Biochemist: The target is a MarR family winged helix-turn-helix transcriptional regulator from Lutispora, and the binder is an antibody Fv. Residues are numbered sequentially along each chain as shown.
Target sequence: MNYNLSKEIIAKITSIYRAITYINKVRLQNEKYQGNQLPFITRIHDNPGISQEELSVLLKIDRTTISKAIKKLEDQGAVIRKKPRDDKRVWQLYVSDELLNDYQDIIDYLRYLYSITNCLTKEEMEVLYMLLNKVEKEASIMWSRFSD
Starting heavy-chain and light-chain sequences: VH: EVQLVESGPALVKPTQTLTLTCSFSGFSLDTRYIYVSWIRQPPGKALEWLALIYRGKYRDYITYSSSLKTRLTISKDTSKSQVVLTMTNMDPVDTATYYCARIDRPTSKGSSAFDLWGRGTLVTVSS VL: QPVLTQPPSASGTPGQRVTISCSGSSSNIEVLHVSWYQQVPGTAPKLLIYGNSNRPSGVPDRFSGSKSATSASLAISGLQSEDEADYYCAARDISRGLNWVFGGGTKLTVL

The predicted pose of the binder on its target:
Amino acid sequence: MNYNLSKEIIAKITSIYRAITYINKVRLQNEKYQGNQLPFITRIHDNPGISQEELSVLLKIDRTTISKAIKKLEDQGAVIRKKPRDDKRVWQLYVSDELLNDYQDIIDYLRYLYSITNCLTKEEMEVLYMLLNKVEKEASIMWSRFSD
Amino acid sequence: EVQLVESGPALVKPTQTLTLTCSFSGFSLDTRYIYVSWIRQPPGKALEWLALIYRGKYRDYITYSSSLKTRLTISKDTSKSQVVLTMTNMDPVDTATYYCARIDRPTSKGSSAFDLWGRGTLVTVSS
Amino acid sequence: QPVLTQPPSASGTPGQRVTISCSGSSSNIEVLHVSWYQQVPGTAPKLLIYGNSNRPSGVPDRFSGSKSATSASLAISGLQSEDEADYYCAARDISRGLNWVFGGGTKLTVL
């Protein structure tokens, strides 16, 4: 019954994602870090000592993709890993001293990028977040049925 | 040829506001990732970092010591090649030699260290 | 009290090797870069080591830096009388808003 409206909603989400991806490609093409790396950088910065498993849960990204992303950031010198003294089963993640020097520029870019929601009132943003969260949960359930 | 020189009053009374100027040559604060910082040293004691300013990719960034941030303001005047620090409500415990110092990230492979220091200026806070 | 702990003094004889320790924590030295400064009495500090172990141009290779876990070390080989100075370690600290913190300093005496 709601097929046409569902189609248009998904088309809008896809169009927004493509716009953000394109902006990241153009604005970051000569920069150290790609747009798809920024969510990992900010979450590790905000949660010093986070594990790869905790990061996978936080970002809703599978462990293989997380492991590849973290390895790349480590090779670039942006992230360091260390063994915890009291739980040696997991590696703790930290942003490096080199990344910290770039962090203000990264945050200012993200403020620019996320300003696309400034067309909304605070109330509209809160409702949109709630509705997107409902759809995201259902998408995650569908995805998990295929990712063993 | 590349240097920093601090200037300001040698004597300040308690509660007054201190204004210090760092005059520099041989580099520009419009160059990205060149930092100018203020660091002080009480007589016979350790160094204490106060504040820094630098030009990043999009704007100037400023960071203050967490313990002193309510008393500090740092600014720059690019046309005069100067960085200015103000510190409010001076107290005798603020008696120190005040240094300005540089971090030159472009030549240090992204490492942050104070590679160039001024000679310092002694500020005494006394009634 | 300084966040980074250094012995207040050290000594050696000309030609010998001296090390100066800098003890920190998991919020600074363990995960962030260490730098070292030499201060001859009555003068401004001078950078000796940055990025844990790198020497800037003009610093003799008898100065070397290293770190392990939460501790850093400055080593001076072939000690000379002009090495008599105060030595400070420094790092940023995650728990203090990434402010720079300095060690309390070590007075090196050449005997």
All the structures and binding outcomes we discuss are outputs of a structure prediction model, not laboratory measurements. The starting design is the first parent sequence. What does heavy-chain S112N do, in CDR-H3?

Structural biologist: Predicted binding is sharply reduced, so the parent sequence stays. Ser112 makes a hydrogen bond to target Asn101. Asparagine is also polar but larger, and the model finds no reliable placement for it. The added bulk may be what this spot tolerates poorly.

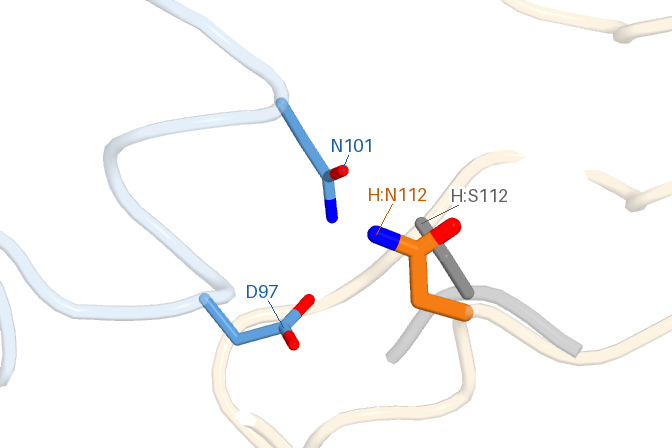
Heavy-chain S112N laid onto the earlier design's pose, with the old side chain in gray, the new one in orange, and target Asp97 and Asn101 in blue. Each close-up shows one of several predicted models, with close polar atoms joined by dashes; the text follows the consensus of the predictions, so the two can differ.

Biochemist: Staying in CDR-H3, what about heavy-chain K109D, which reverses a charge?

Structural biologist: This substitution is predicted to be harmful, and it is not kept. Lys109 has only a marginal contact, with target Glu98, so little direct contact is at stake. The position of Asp109 is not predicted with confidence. A plausible reason is charge: an acid replaces a base near an acidic target residue.

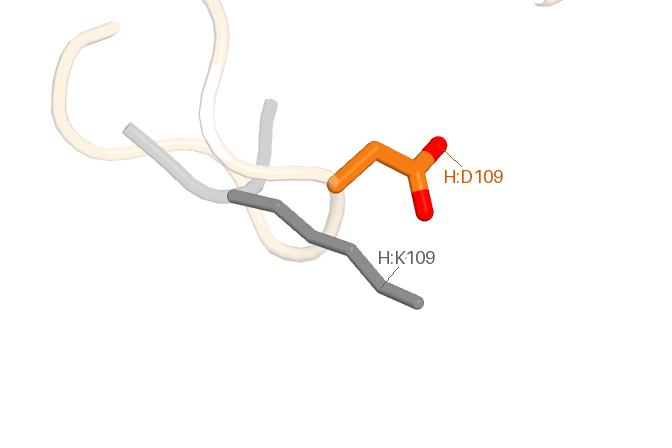
Heavy-chain K109D laid onto the earlier design's pose, where no target residue is close enough to be drawn.

Biochemist: Now a double design in CDR-H2: heavy-chain Y54F with heavy-chain G56P. How does it compare with the parent sequence?

Structural biologist: The modelled interface deteriorates badly, and the parent sequence is retained. Tyr54 lies at the fringe of target Asn101 and Gln104, and Gly56 only grazes target Asp105. Neither replacement has a dependable pose. Such slight contacts don't explain so large a loss, and the pairing leaves open which substitution is responsible.

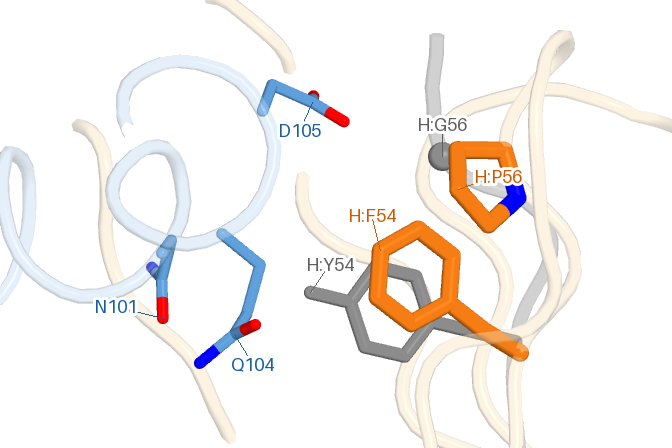
Heavy-chain Y54F and G56P laid onto the earlier design's pose, with target Asn101, Gln104 and Asp105.

Biochemist: Consider heavy-chain Y58W, one aromatic residue for another in CDR-H2.

Structural biologist: It is predicted to bind more weakly, so it goes no further. Tyr58 packs against target Asp105 and Tyr109. Tryptophan is aromatic too, but bulkier and without the hydroxyl, and its contacts can't be read with confidence. Its extra size may fit poorly here, though that is only an inference.

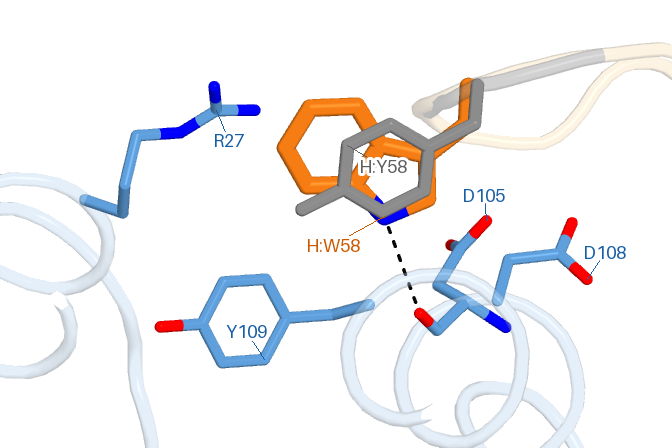
Heavy-chain Y58W, with target Arg27, Asp105, Asp108 and Tyr109.

Biochemist: Turning to CDR-L1, what follows from trimming a side chain with light-chain V31A?

Structural biologist: Predicted affinity decreases, and valine remains. Val31 packs against target Ile80, Lys82 and Tyr94. Alanine is still apolar but smaller, so it probably fills this patch less well. The model gives no firm pose for it, so the lost packing can't be traced contact by contact.

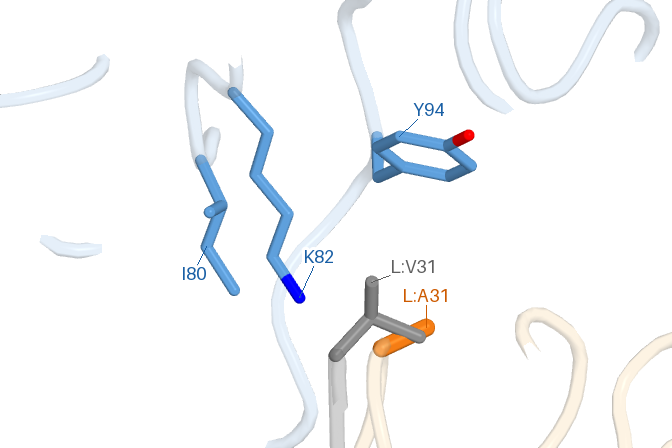
Light-chain V31A, with target Ile80, Lys82 and Tyr94.

Biochemist: And light-chain V31E at the same position, with a charge instead of a smaller apolar group?

Structural biologist: Predicted binding falls steeply, and the parent sequence is unchanged. Glu31 might have been expected to attract target Lys82, but no convincing pose emerges. The likely problem is polarity: a charged group replaces an apolar one that rests partly on Ile80 and Tyr94. Alanine, which keeps the apolar character, costs less in the predictions.

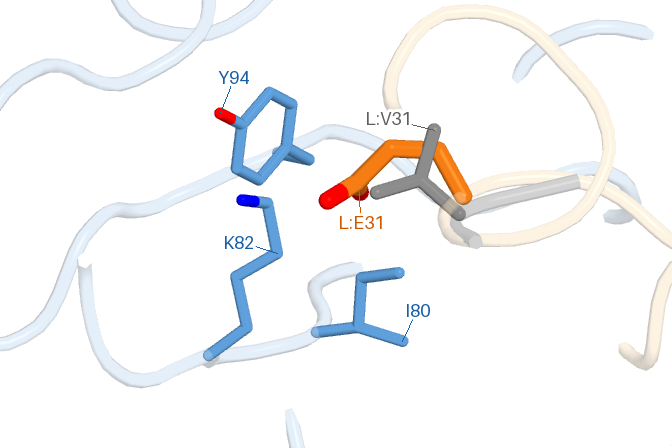
Light-chain V31E laid onto the earlier design's pose, with target Ile80, Lys82 and Tyr94.

Biochemist: Another pair, this time split between two loops: heavy-chain G56S in CDR-H2 and heavy-chain S111P in CDR-H3.

Structural biologist: This design is predicted to bind far more weakly and is set aside. Gly56 has a slight contact with target Asp105, and Ser111 a slight one with target Asn101. Neither new residue is placed convincingly. The contacts offer no clear reason, and the two effects can't be separated.

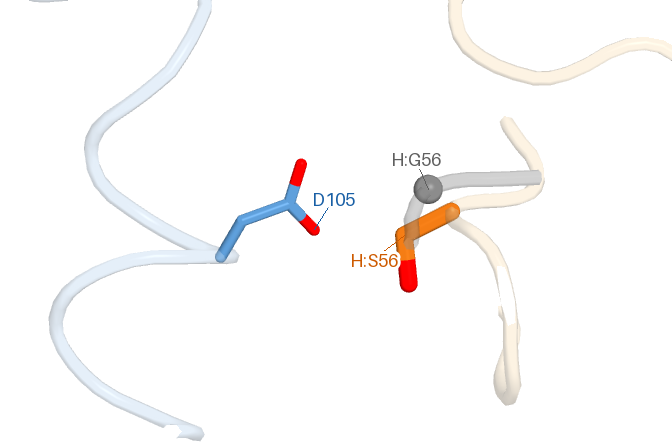
Heavy-chain G56S, from the design that also carries S111P, laid onto the earlier design's pose with target Asp105.

Biochemist: What happens with heavy-chain Y61R in CDR-H2, where a positive charge replaces an aromatic ring?

Structural biologist: The modelled interface is much worse, so Tyr61 stays. Tyr61 packs on target Gln104, Asp105 and Asp108. It also hydrogen-bonds to both aspartates and, through its side chain, to the backbone of Gln104. Arginine might seem suited to those acids, yet its pose is not resolved. Charge alone apparently doesn't replace a tyrosine that offers both a ring and a hydroxyl.

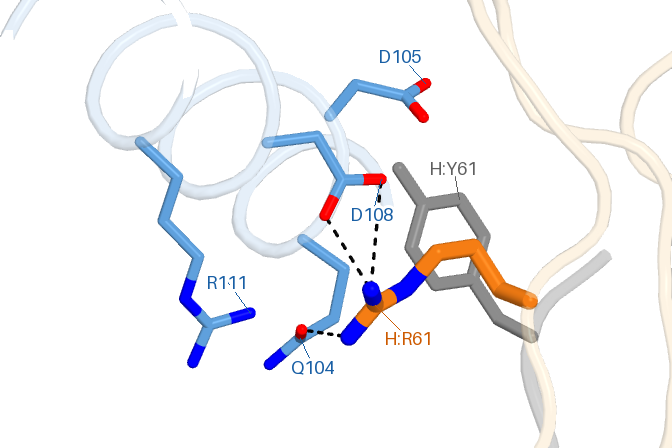
Heavy-chain Y61R, with target Gln104, Asp105, Asp108 and Arg111.

Biochemist: Next is light-chain I94F in CDR-L3. Does the aromatic residue change anything?

Structural biologist: Predicted binding is improved, and this design becomes the parent sequence. Ile94 packs only on target Pro48, whereas Phe94 also packs on Tyr94, Val95 and Leu100. A larger, aromatic side chain plausibly covers more of this largely apolar surface. There are small losses elsewhere: heavy-chain Lys57 no longer packs on target Glu31, and light-chain His33 loses its hydrogen bond to target Glu98.

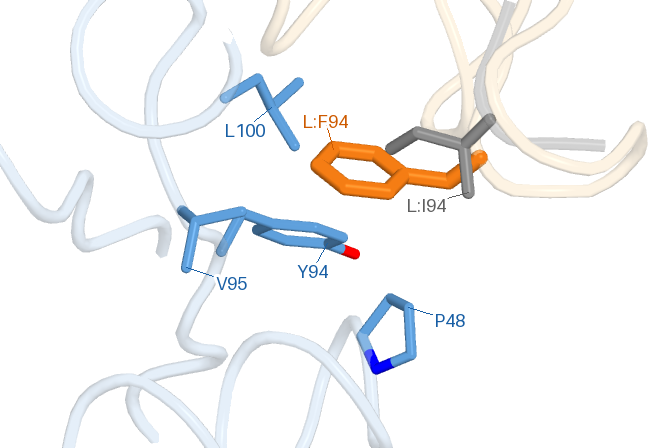
Light-chain I94F, with target Pro48, Tyr94, Val95 and Leu100.

Biochemist: With Phe94 in place, what does heavy-chain Y61D do?

Structural biologist: It is predicted to be harmful, and the parent sequence keeps Tyr61. Asp61 still packs on target Gln104 but loses the packing and hydrogen bonds to Asp105 and Asp108. Like charges probably disfavor an acid beside those two. Heavy-chain Arg32 gains a salt bridge with Asp105 and heavy-chain Tyr54 packs on Gln104, while heavy-chain Tyr58 loses its packing on Asp105. These gains evidently don't make up the difference.

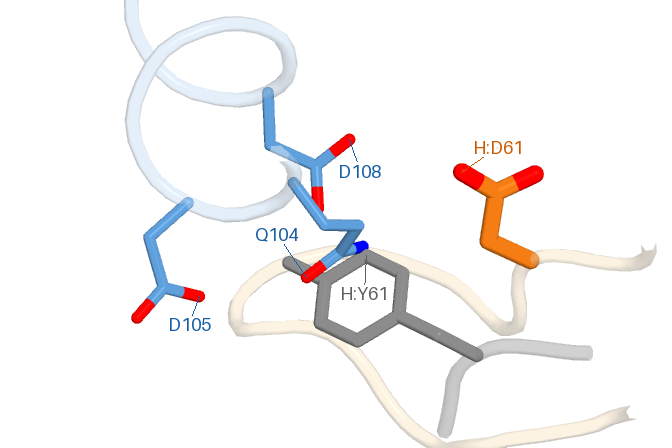
Heavy-chain Y61D, with target Gln104, Asp105 and Asp108.

Biochemist: Light-chain L32S puts a small polar residue into CDR-L1. What is the result?

Structural biologist: Predicted affinity drops heavily, and leucine is retained. In the current parent sequence, Leu32 packs on target Asp97. Serine is smaller and more polar, so it probably can't supply the same packing. The model has no confident position for it.

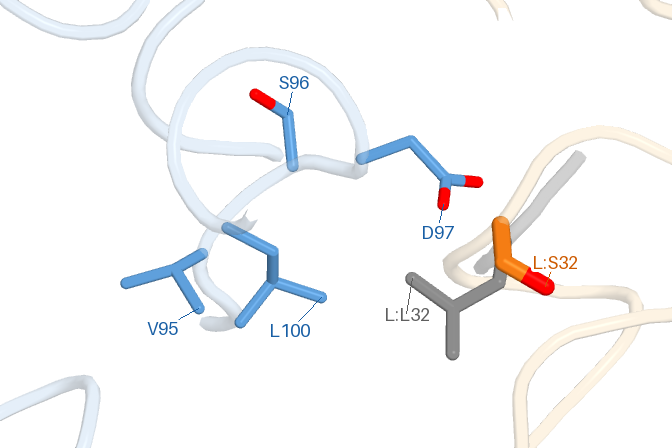
Light-chain L32S laid onto the earlier design's pose, with target Val95, Ser96, Asp97 and Leu100.

Biochemist: How about heavy-chain Y54S in CDR-H2 together with light-chain R92L in CDR-L3?

Structural biologist: The pair is predicted to bind much more weakly, so neither substitution is carried forward. Tyr54 contributes only faint contacts with target Asn101 and Gln104. Arg92 does more: a salt bridge with target Asp97, a hydrogen bond to Asn101 and packing on Leu100. Leucine can't carry the charge that pairs with Asp97, which may account for part of the loss, but the combination proves nothing about either position alone.

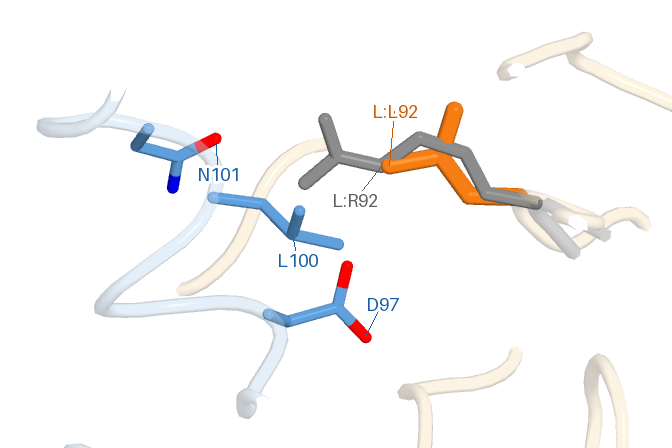
Light-chain R92L, from the design that also carries heavy-chain Y54S, laid onto the earlier design's pose with target Asp97, Leu100 and Asn101.

Biochemist: Two substitutions in CDR-L1 come together here: light-chain E30D and light-chain L32F.

Structural biologist: The modelled interface improves, and both substitutions enter the parent sequence. Asp30 keeps the salt bridge with target Lys82 and adds a hydrogen bond from its own backbone, though the packing on Lys82 is lost. Phe32 packs on target Asp97 and Leu100, where Leu32 packs on Asp97 alone. The larger aromatic side chain may help, but credit can't be divided between the two. Nearby, light-chain Leu98 now packs on target His45, while Val31 loses packing on Lys82 and Phe94 on Val95.

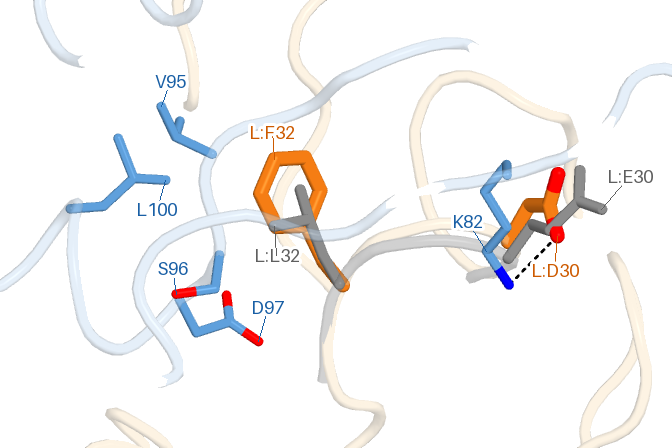
Light-chain E30D and L32F, with target Lys82, Val95, Ser96, Asp97 and Leu100.

Biochemist: From that parent sequence, what does light-chain L98Y do in CDR-L3?

Structural biologist: It is predicted to bind much more tightly, and it becomes the parent sequence. Leu98 packs on target His45 and Leu100. Tyr98 keeps both contacts, adds Val95, and its side chain hydrogen-bonds to the backbone of His45. A ring for packing plus a hydroxyl for polar contact plausibly suits this mixed surface. Light-chain Asp30 also regains packing on Lys82.

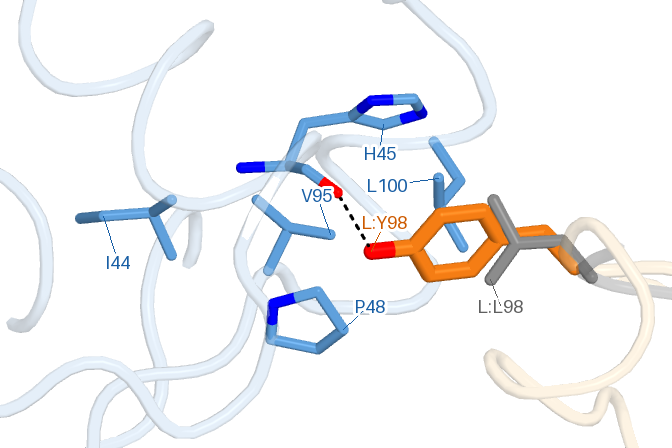
Light-chain L98Y, with target Ile44, His45, Pro48, Val95 and Leu100.

Biochemist: Then what of heavy-chain Y54L combined with light-chain Y98F, which removes that hydroxyl?

Structural biologist: Predicted binding is reduced, and Tyr98 stays. Phe98 retains the packing on target His45, Val95 and Leu100 but not the hydrogen bond. Leu54 has no stable contact with the target. The missing hydroxyl may contribute, but the second substitution clouds the case. So do shifts in the heavy chain: Arg32 gains a salt bridge with target Asp105 and Tyr35 a hydrogen bond to Asn101, while Tyr33 loses its hydrogen bond to Asp105, Lys57 its packing on Asp105 and Tyr58 its packing on Tyr109.

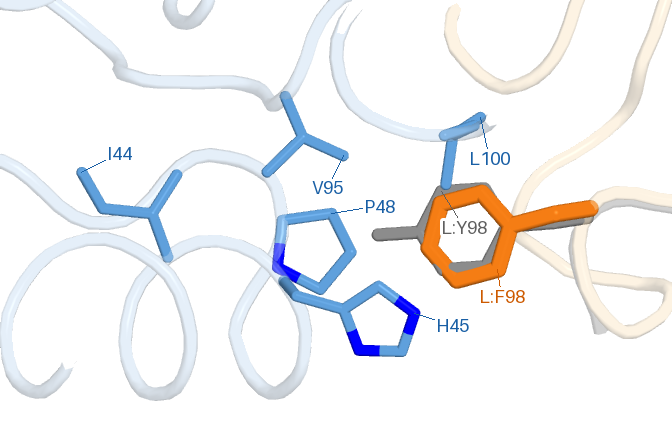
Light-chain Y98F, from the design that also carries heavy-chain Y54L, with target Ile44, His45, Pro48, Val95 and Leu100.

Biochemist: What about heavy-chain R59K, a swap of one basic residue for another in CDR-H2?

Structural biologist: Predicted binding is essentially unchanged, so the parent sequence stands. Lys59 preserves both the packing and the salt bridge with target Asp108, which fits with the retained positive charge. It also avoids the like charge that Arg59 places near target Arg111, but heavy-chain Tyr61 loses its hydrogen bond to Asp108.

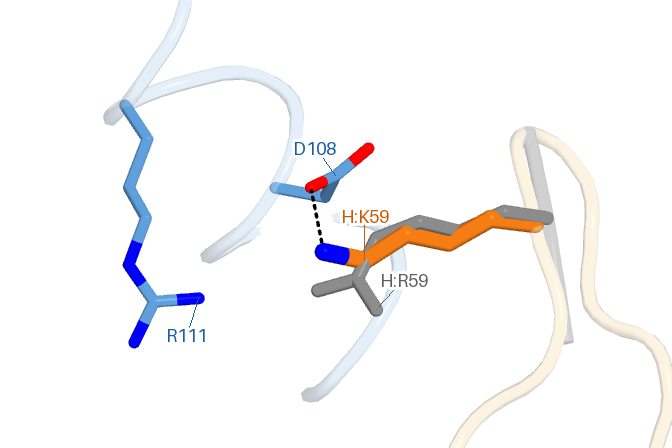
Heavy-chain R59K, with target Asp108 and Arg111.

Biochemist: And heavy-chain R105M, which takes a charge out of CDR-H3?

Structural biologist: This one is predicted to be harmless, but with no gain it isn't adopted. Met105 keeps the packing on target Asn101 while losing the salt bridge with Asp102 and the side-chain hydrogen bond to the Asn101 backbone. Other contacts may compensate: heavy-chain Arg32 gains a salt bridge with Asp105, and Tyr33 moves its hydrogen bond from Asp105 to Asp102 and packs there. Lys57 loses its packing on Asp105. Removing a positive charge close to target Lys32 could also offset part of the cost.

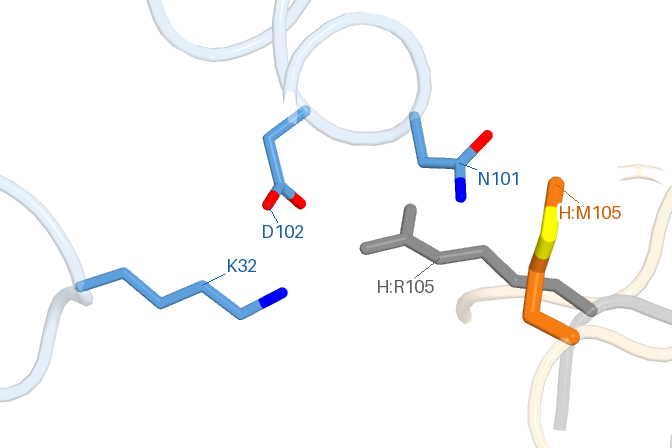
Heavy-chain R105M, with target Lys32, Asn101 and Asp102.

Biochemist: Which design stands as the overall best, and what does this target want from a binder?

Structural biologist: The best is the parent sequence with light-chain E30D, L32F, I94F and L98Y, its heavy chain untouched. It is predicted to bind far more tightly than the starting design.
Best heavy-chain and light-chain sequences: VH: EVQLVESGPALVKPTQTLTLTCSFSGFSLDTRYIYVSWIRQPPGKALEWLALIYRGKYRDYITYSSSLKTRLTISKDTSKSQVVLTMTNMDPVDTATYYCARIDRPTSKGSSAFDLWGRGTLVTVSS VL: QPVLTQPPSASGTPGQRVTISCSGSSSNIDVFHVSWYQQVPGTAPKLLIYGNSNRPSGVPDRFSGSKSATSASLAISGLQSEDEADYYCAARDFSRGYNWVFGGGTKLTVL

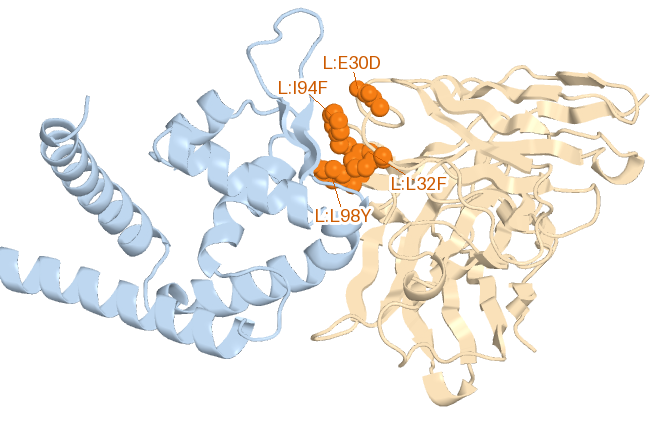
The whole final complex, with the target in pale blue, the binder in pale orange, and the side chains that differ from the start as orange spheres.

Structural biologist: For the light chain, the predictions favor large aromatic side chains against the patch around target Pro48, Tyr94, Val95 and Leu100. Phenylalanine is preferred to isoleucine at position 94, and tyrosine to leucine at 98. The hydroxyl at 98 looks useful, but it was never tested alone. Position 32 wants an apolar side chain: serine is much worse than leucine, and phenylalanine appears in an improved pair. Position 31 favors valine over smaller alanine or charged glutamate. At 30, either acid can pair with target Lys82. Arg92 is worth keeping for its salt bridge with target Asp97, though its only replacement came with another substitution.

The heavy chain faces the acidic stretch of Asp102, Asp105 and Asp108. Here the predictions favor tyrosine at 61 over arginine or aspartate, and tyrosine at 58 over tryptophan. A positive charge at 59 suits Asp108, and lysine serves as well as arginine. At 105, arginine's charge seems dispensable, since methionine does equally well. Serine at 112 should stay, and an acid at 109 is best avoided. Caution also applies at 54, 56 and 111: every design altering them is predicted to be worse, but always in combination, so no single substitution there can be blamed.